Mutations in a minibinder against UPF0125 protein DDZ73_08805

The target was UPF0125 protein DDZ73_08805 from Pseudomonadota.

Target sequence, possibly a single domain: MRLLNGPSRCTVSADLLEIEVVYARPEQQVLIQVSVPDGSSVRDAIVRSNILSDEPELDLETLAVGIFARRVTLDYILKTGDRVEIYRPLTMSPVDARRWRAKLKTPQLD

Starting minibinder: PPPENADERRRIDVQGRPVDVYITEFDGNYIVTLDDARTGRAFAPLMAKSRDAVEDFIAELQQ

This is the structural model for those sequences.
Amino acid sequence: MRLLNGPSRCTVSADLLEIEVVYARPEQQVLIQVSVPDGSSVRDAIVRSNILSDEPELDLETLAVGIFARRVTLDYILKTGDRVEIYRPLTMSPVDARRWRAKLKTPQLD
Amino acid sequence: PPPENADERRRIDVQGRPVDVYITEFDGNYIVTLDDARTGRAFAPLMAKSRDAVEDFIAELQQ
């Protein structure tokens, strides 16, 4: 027999926030839906998304992040429907513009 | 907050498609958000280090 006593603290998933985490790679964009507990921060959403696992040049503690095009700190407390944005610096306008135009031509299924 | 709270909003043409551009300045950096105005499709924002970089990027998009 085993004792199941820990989950009495809101075992219903209704206490979760649905958050998007987005990052613009040069040739494509990454959009990840995550569910985080109410009271979670931007940092928590980025960690939970695992979006940095394939981005070795990015360091969580130095990321430029924002919500709907407004810079925030990693300690910003999320609200349902927030979109956490990880900003990629533009470095070469002709190359970056060509890549963005290519994204525009990609099918729009999100 | 929605993109309409940006410092600046423009409508440009990108190869025949209307694109809305939202620009927000913070601490010397510029956050550029681009939406396909016809479909409402939003793209992940980009960051520029100067106003000139923003203007060059927008100009190149319209090529």

All structures and binding changes described here were computed, not measured in the laboratory.

Round 1. The binder mutations N5->L + Q15->M + F26->Y left predicted binding essentially unchanged. Two polar loop residues became hydrophobic, and a ring on the second strand gained a hydroxyl. Neither version could be placed reliably on the target, so no contacts could be compared. The starting design remained the incumbent.

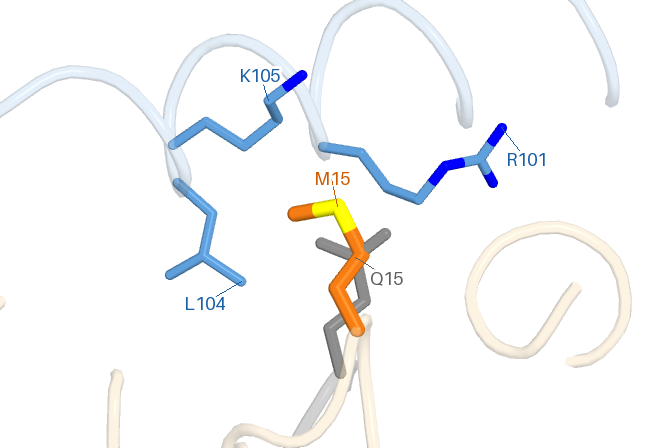
Binder mutation Q15->M near target R101, L104 and K105, with the old side chain gray, the new one orange and target residues blue. In every panel, a dashed line is a polar contact in that particular model; some don't hold up in repeat predictions, and the text doesn't count them.

Round 2. E4->Y, in the binder's N-terminal loop, came out ahead in the prediction and was kept. The binder now took a defined position, with the tyrosine lying against target F68, A69 and R83 and hydrogen bonding to R83. Tyrosine probably suited this mixed patch because it offers both a broad nonpolar face and a polar tip.

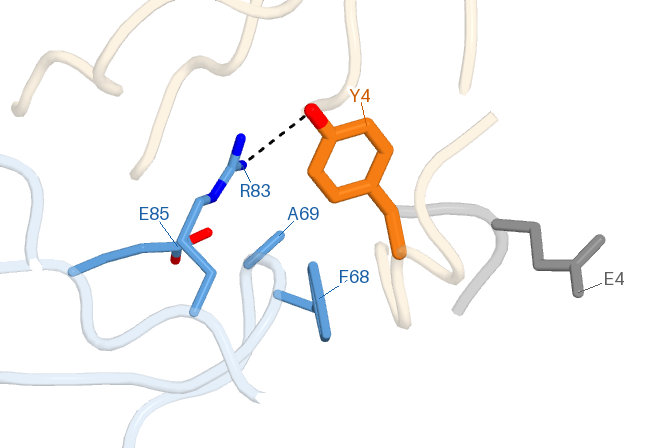
E4->Y beside target F68, A69, R83 and E85, with the old binder superimposed on the new pose.

Round 3. D27->W + T33->K was predicted to diminish binding and was dropped. Binder D27, in a loop, had grazed target R71, while T33, on the third strand, had grazed target A69 and R83. Afterward the binder's placement became uncertain. Removing an acid and adding a base near arginines may have been electrostatically unfavorable, though neither mutation was tested alone.

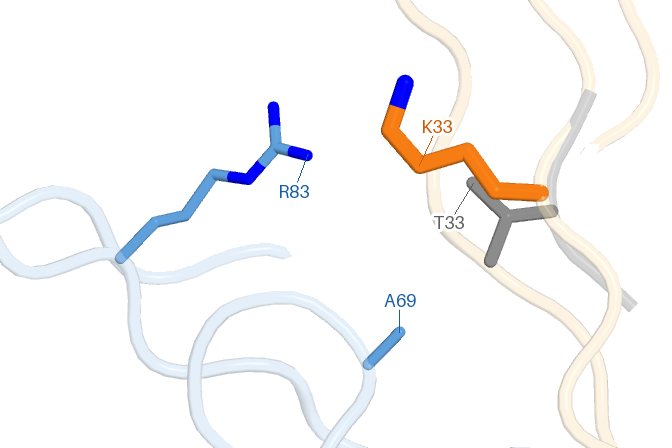
T33->K with target A69 and R83.

Round 4. With M47->W, on the fourth strand, the design was less likely to bind, by the model. The methionine had rested against target Y87, R88 and P89 and shared a main-chain hydrogen bond with target L90. Tryptophan left no dependable binding mode, perhaps because its rigid bulk did not fit where the two backbones met. Methionine stayed.

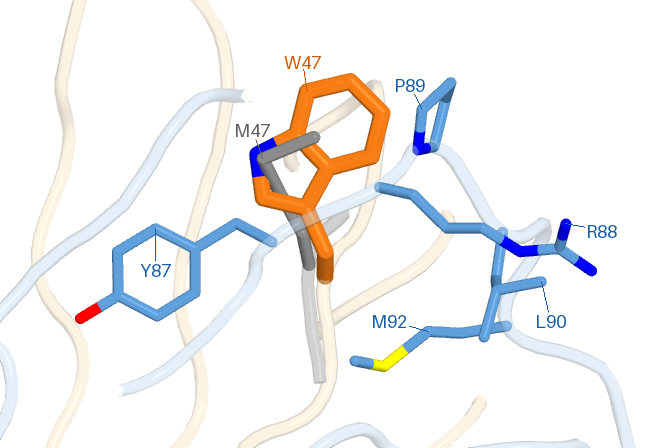
M47->W with target Y87, R88, P89 and L90.

Round 5. For F57->V, in the binder's helix, the predicted effect was negative, and the incumbent stood. The phenylalanine had contacted target M92, D96, A97 and W100, whereas the valine variant could not be positioned with confidence. A short, branched side chain probably could not span this surface, and valine is also less suited to helices.

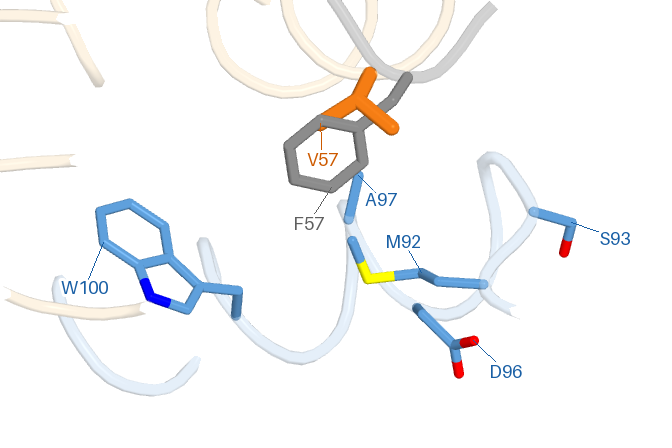
F57->V with target M92, D96, A97 and W100.

Round 6. T33->V + R41->I was expected to enhance affinity, and both mutations were carried forward. Binder V33 settled against target A69, which threonine had only brushed. On the fourth strand, binder R41 had hydrogen bonded to the backbone of target K103 and T106 and contacted P107 and Q108; isoleucine merely skimmed target Q29. Binder I31 gained contact with target A69 and R71, and binder F43 a backbone hydrogen bond to Q29, while binder Q15, V19 and V32 lost their respective links to target K105, W100 and M92. Closer nonpolar packing around A69 may have outweighed the losses, but the credit could not be divided.

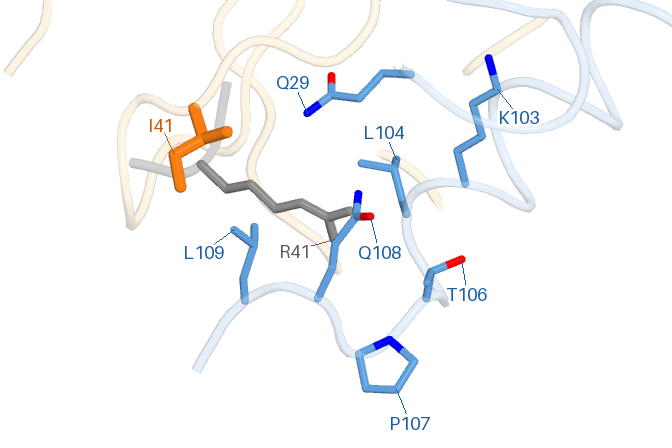
R41->I with target Q29, K103, T106, P107 and Q108.

Round 7. F26->H made no appreciable difference to predicted binding and was not adopted. Either ring lay against target R71, suggesting that both could supply a flat surface for the arginine. Elsewhere, binder Q15 regained its hydrogen bond to target K105, and binder M47 lost contact with target Y87.

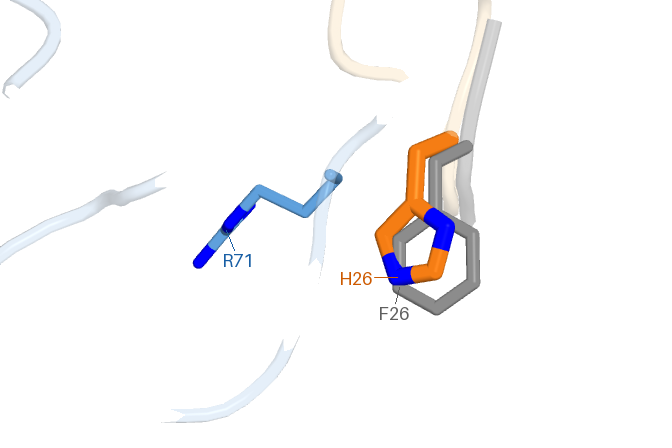
F26->H beside target R71.

Round 8. F26->H + T39->Y + P45->A was predicted to boost binding and became the incumbent. Binder H26 preserved the contact with target R71, and Y39 reached target L109 from a loop where threonine had made no lasting contact. On the fourth strand, A45 gave up proline's contacts with target V22 and A24 but kept the contact with Y87 and the main-chain hydrogen bond with R88. Binder L46 gained target L90, while binder F43 lost its bond to target Q29. Relieving a strand of proline may have helped, although this round isolated no single cause.

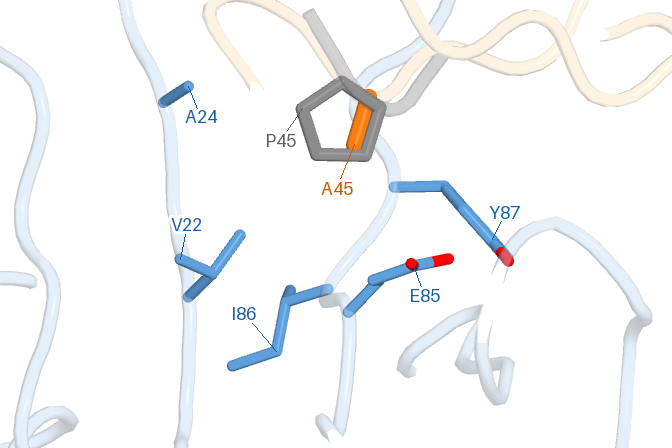
P45->A with target V22, A24 and Y87.

Round 9. V33->E + F43->Y fell far behind in the prediction and was discarded. Binder position 33 traded its packing against target A69 for a salt bridge with R83, but also brought its charge close to target E85. Either ring at binder position 43 touched target L104. Binder N5 lost its main-chain hydrogen bond with target F68, and binder L46 its contact with target W100. Repulsion and the cost of burying a carboxylate were plausible causes, though the added hydroxyl could have contributed.

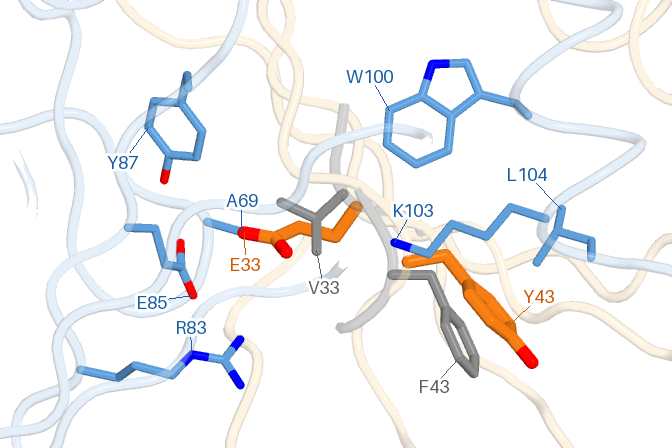
V33->E + F43->Y with target A69, R83, E85 and L104.

Round 10. The predicted effect of N5->E + Y39->T + L61->I was neutral, so the incumbent stayed. Binder N5 had made backbone hydrogen bonds to target F68 and R70, which glutamate only grazed, and T39 gave up target L109. In the helix, position 61 shifted from target W100 and R101 to L104. Binder E60 gained target M92, while binder Y4 lost its packing with target R83 and binder D7 its salt bridge with target R70. The contacts did not explain why so many losses were tolerated.

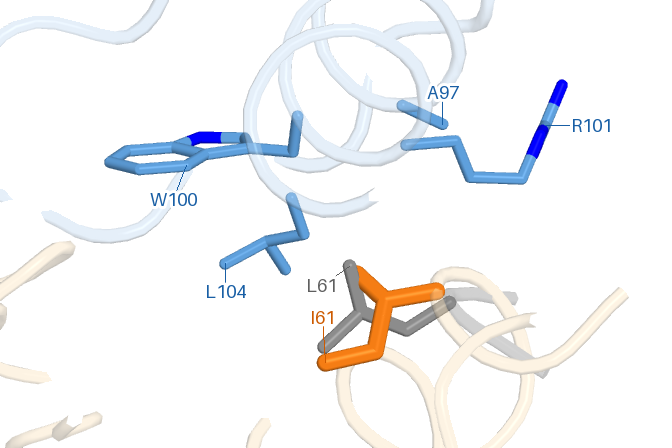
L61->I with target W100, R101 and L104.

Round 11. The reversion H26->F was expected to reduce affinity, and histidine was retained. Both rings again lay against target R71, so the contacts offered no explanation. Since the opposite exchange had been neutral in round 7, any advantage of histidine may have depended on the mutations since adopted at binder positions 39 and 45.

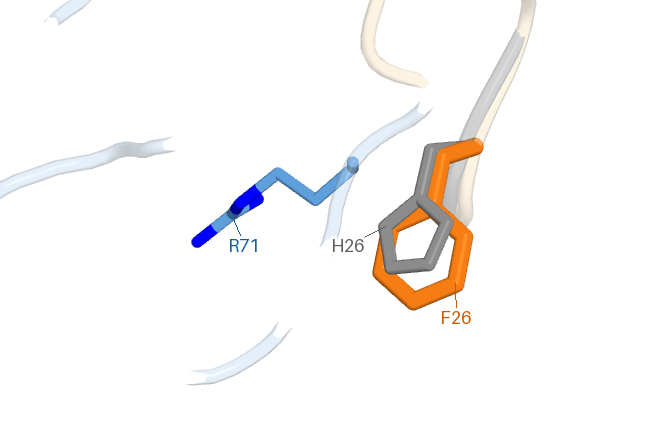
H26->F beside target R71.

Round 12. A44->K + V54->H + F57->S made the design much less likely to bind, by the model, and was rejected. Binder A44, on the fourth strand, had touched target W100; lysine instead put a positive charge near target R83. In the helix, H54 lost valine's slight contact with target L90, and S57 only brushed target M92 where phenylalanine had covered L90, A97 and W100. Binder I31, M47 and E60 also lost target A69, R71 and A97, respectively. Charge repulsion and the loss of hydrophobic packing probably acted together.

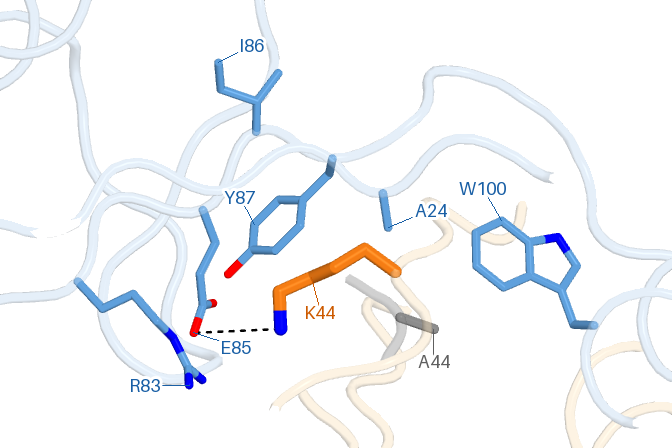
A44->K with target R83, E85, Y87 and W100.

Round 13. M47->L came out level in the prediction, and methionine remained. Leucine lost the packing against target A64, R71 and Y87 but preserved the main-chain hydrogen bonds with R88 and L90. Together with the tryptophan result, this suggested that accommodating the backbone pairing mattered more here than those side-chain contacts.

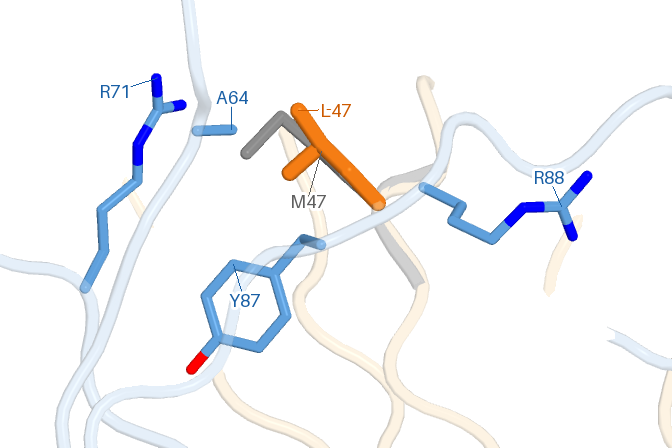
M47->L with target A64, R71, Y87 and R88.

Round 14. Q15->D left expected affinity about where it was and was not kept. The loop glutamine had leaned on target R101, whereas aspartate formed salt bridges with both R101 and K105. A backbone hydrogen bond to R101 passed from binder E60 to Q63, and binder M47 lost target R71. The new ion pairs may have done little more than repay the cost of taking their charges out of water.

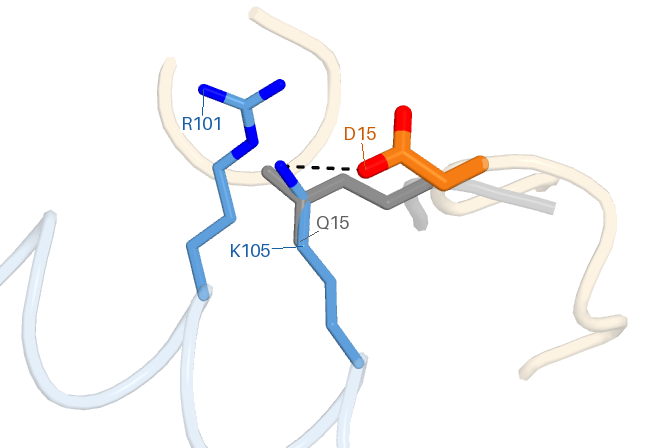
Q15->D with target R101 and K105.

Round 15. L34->W + M47->V was predicted to diminish binding, leaving the incumbent in place. On the third strand, binder L34 had scarcely reached target L104; tryptophan met target W100, while binder L46 lost its own contact with W100. Binder V47 kept both main-chain hydrogen bonds and target Y87 but lost A64 and R71. Because leucine had shed those contacts without penalty, displacement of L46 by the tryptophan was a plausible cause, although valine's branched shape could not be excluded.

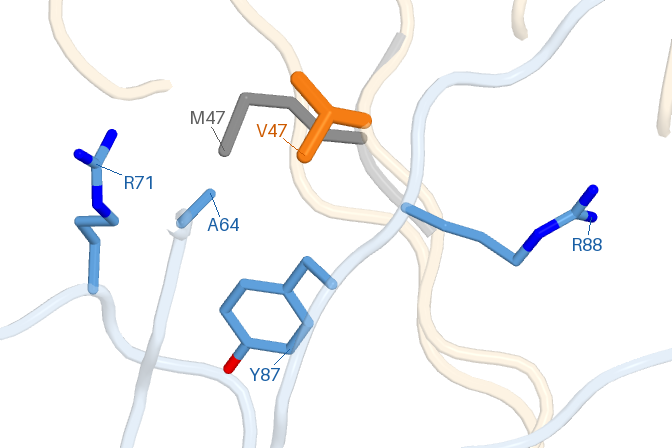
M47->V with target A64, R71, Y87 and R88.

Round 16. N5->D + L46->F came out behind in the prediction and was set aside. Binder D5 kept the main-chain bond with target F68 and added a salt bridge to R70, and binder F43 gained packing and a backbone hydrogen bond with target Q29. On the fourth strand, F46 retained target R88 and L90 but lost W100. That loss had also accompanied the setbacks in rounds 9 and 15, suggesting that leucine's fit against W100 mattered, though no variant isolated it.

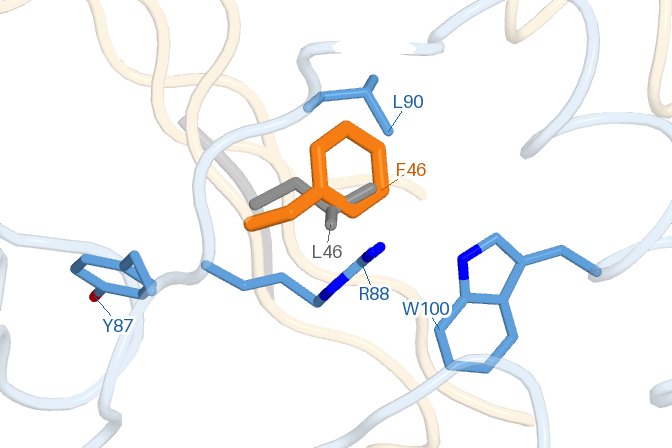
L46->F with target R88, L90 and W100.

Round 17. A42->L, on the fourth strand, was expected to enhance affinity greatly and was adopted. Alanine had made only glancing contact with target Q29 and R83. Leucine nestled against target V22 and R83 and formed a backbone hydrogen bond to Q29. The longer side chain probably filled vacant space between the valine and the nonpolar stem of the arginine.

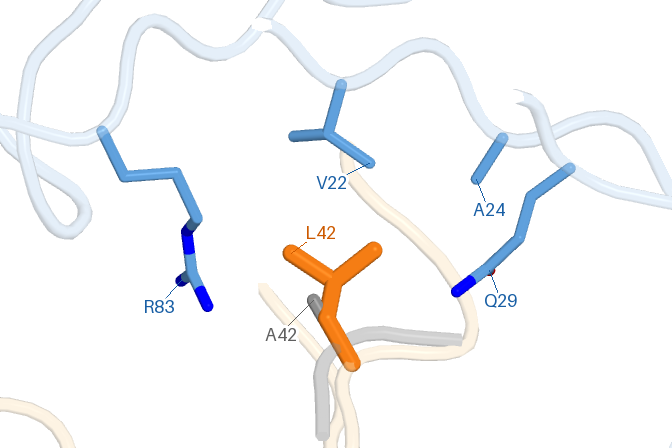
A42->L with target V22, A24, Q29 and R83.

The best design overall carried E4->Y + F26->H + T33->V + T39->Y + R41->I + A42->L + P45->A. It came out far ahead of the starting design in the prediction, with a confidently modelled interface.

Final sequence: PPPYNADERRRIDVQGRPVDVYITEHDGNYIVVLDDARYGILFAALMAKSRDAVEDFIAELQQ

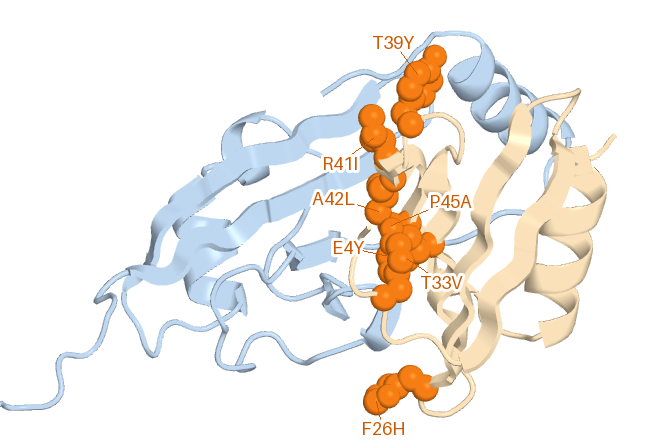
The final complex, with the target pale blue, the binder pale orange and side chains that differ from the start shown as orange spheres.

The predictions favored a binder whose fourth strand paired its backbone with target R88 and L90 through positions 45 and 47, with nonpolar side chains around that pairing. The clearest single gains came from leucine at binder position 42, against target V22 and R83, and tyrosine at position 4, against target F68, A69 and R83. The patch around target L90 and W100 favored phenylalanine at binder position 57 and, less certainly, leucine at 46. Binder position 47 accepted methionine or leucine, and histidine at 26, beside target R71, was preferred only in the later background. Valine at binder position 33 and alanines at 44 and 45 were supported only by combined mutations.

The predictions disfavored tryptophan at binder position 47, small residues at 57, and combinations that put charges at 33 or 44 or separated binder L46 from target W100. No variant that added a salt bridge at a mutated position came out ahead. Despite the target's many basic residues, predicted binding responded best to nonpolar and aromatic side chains sized to fit their sites.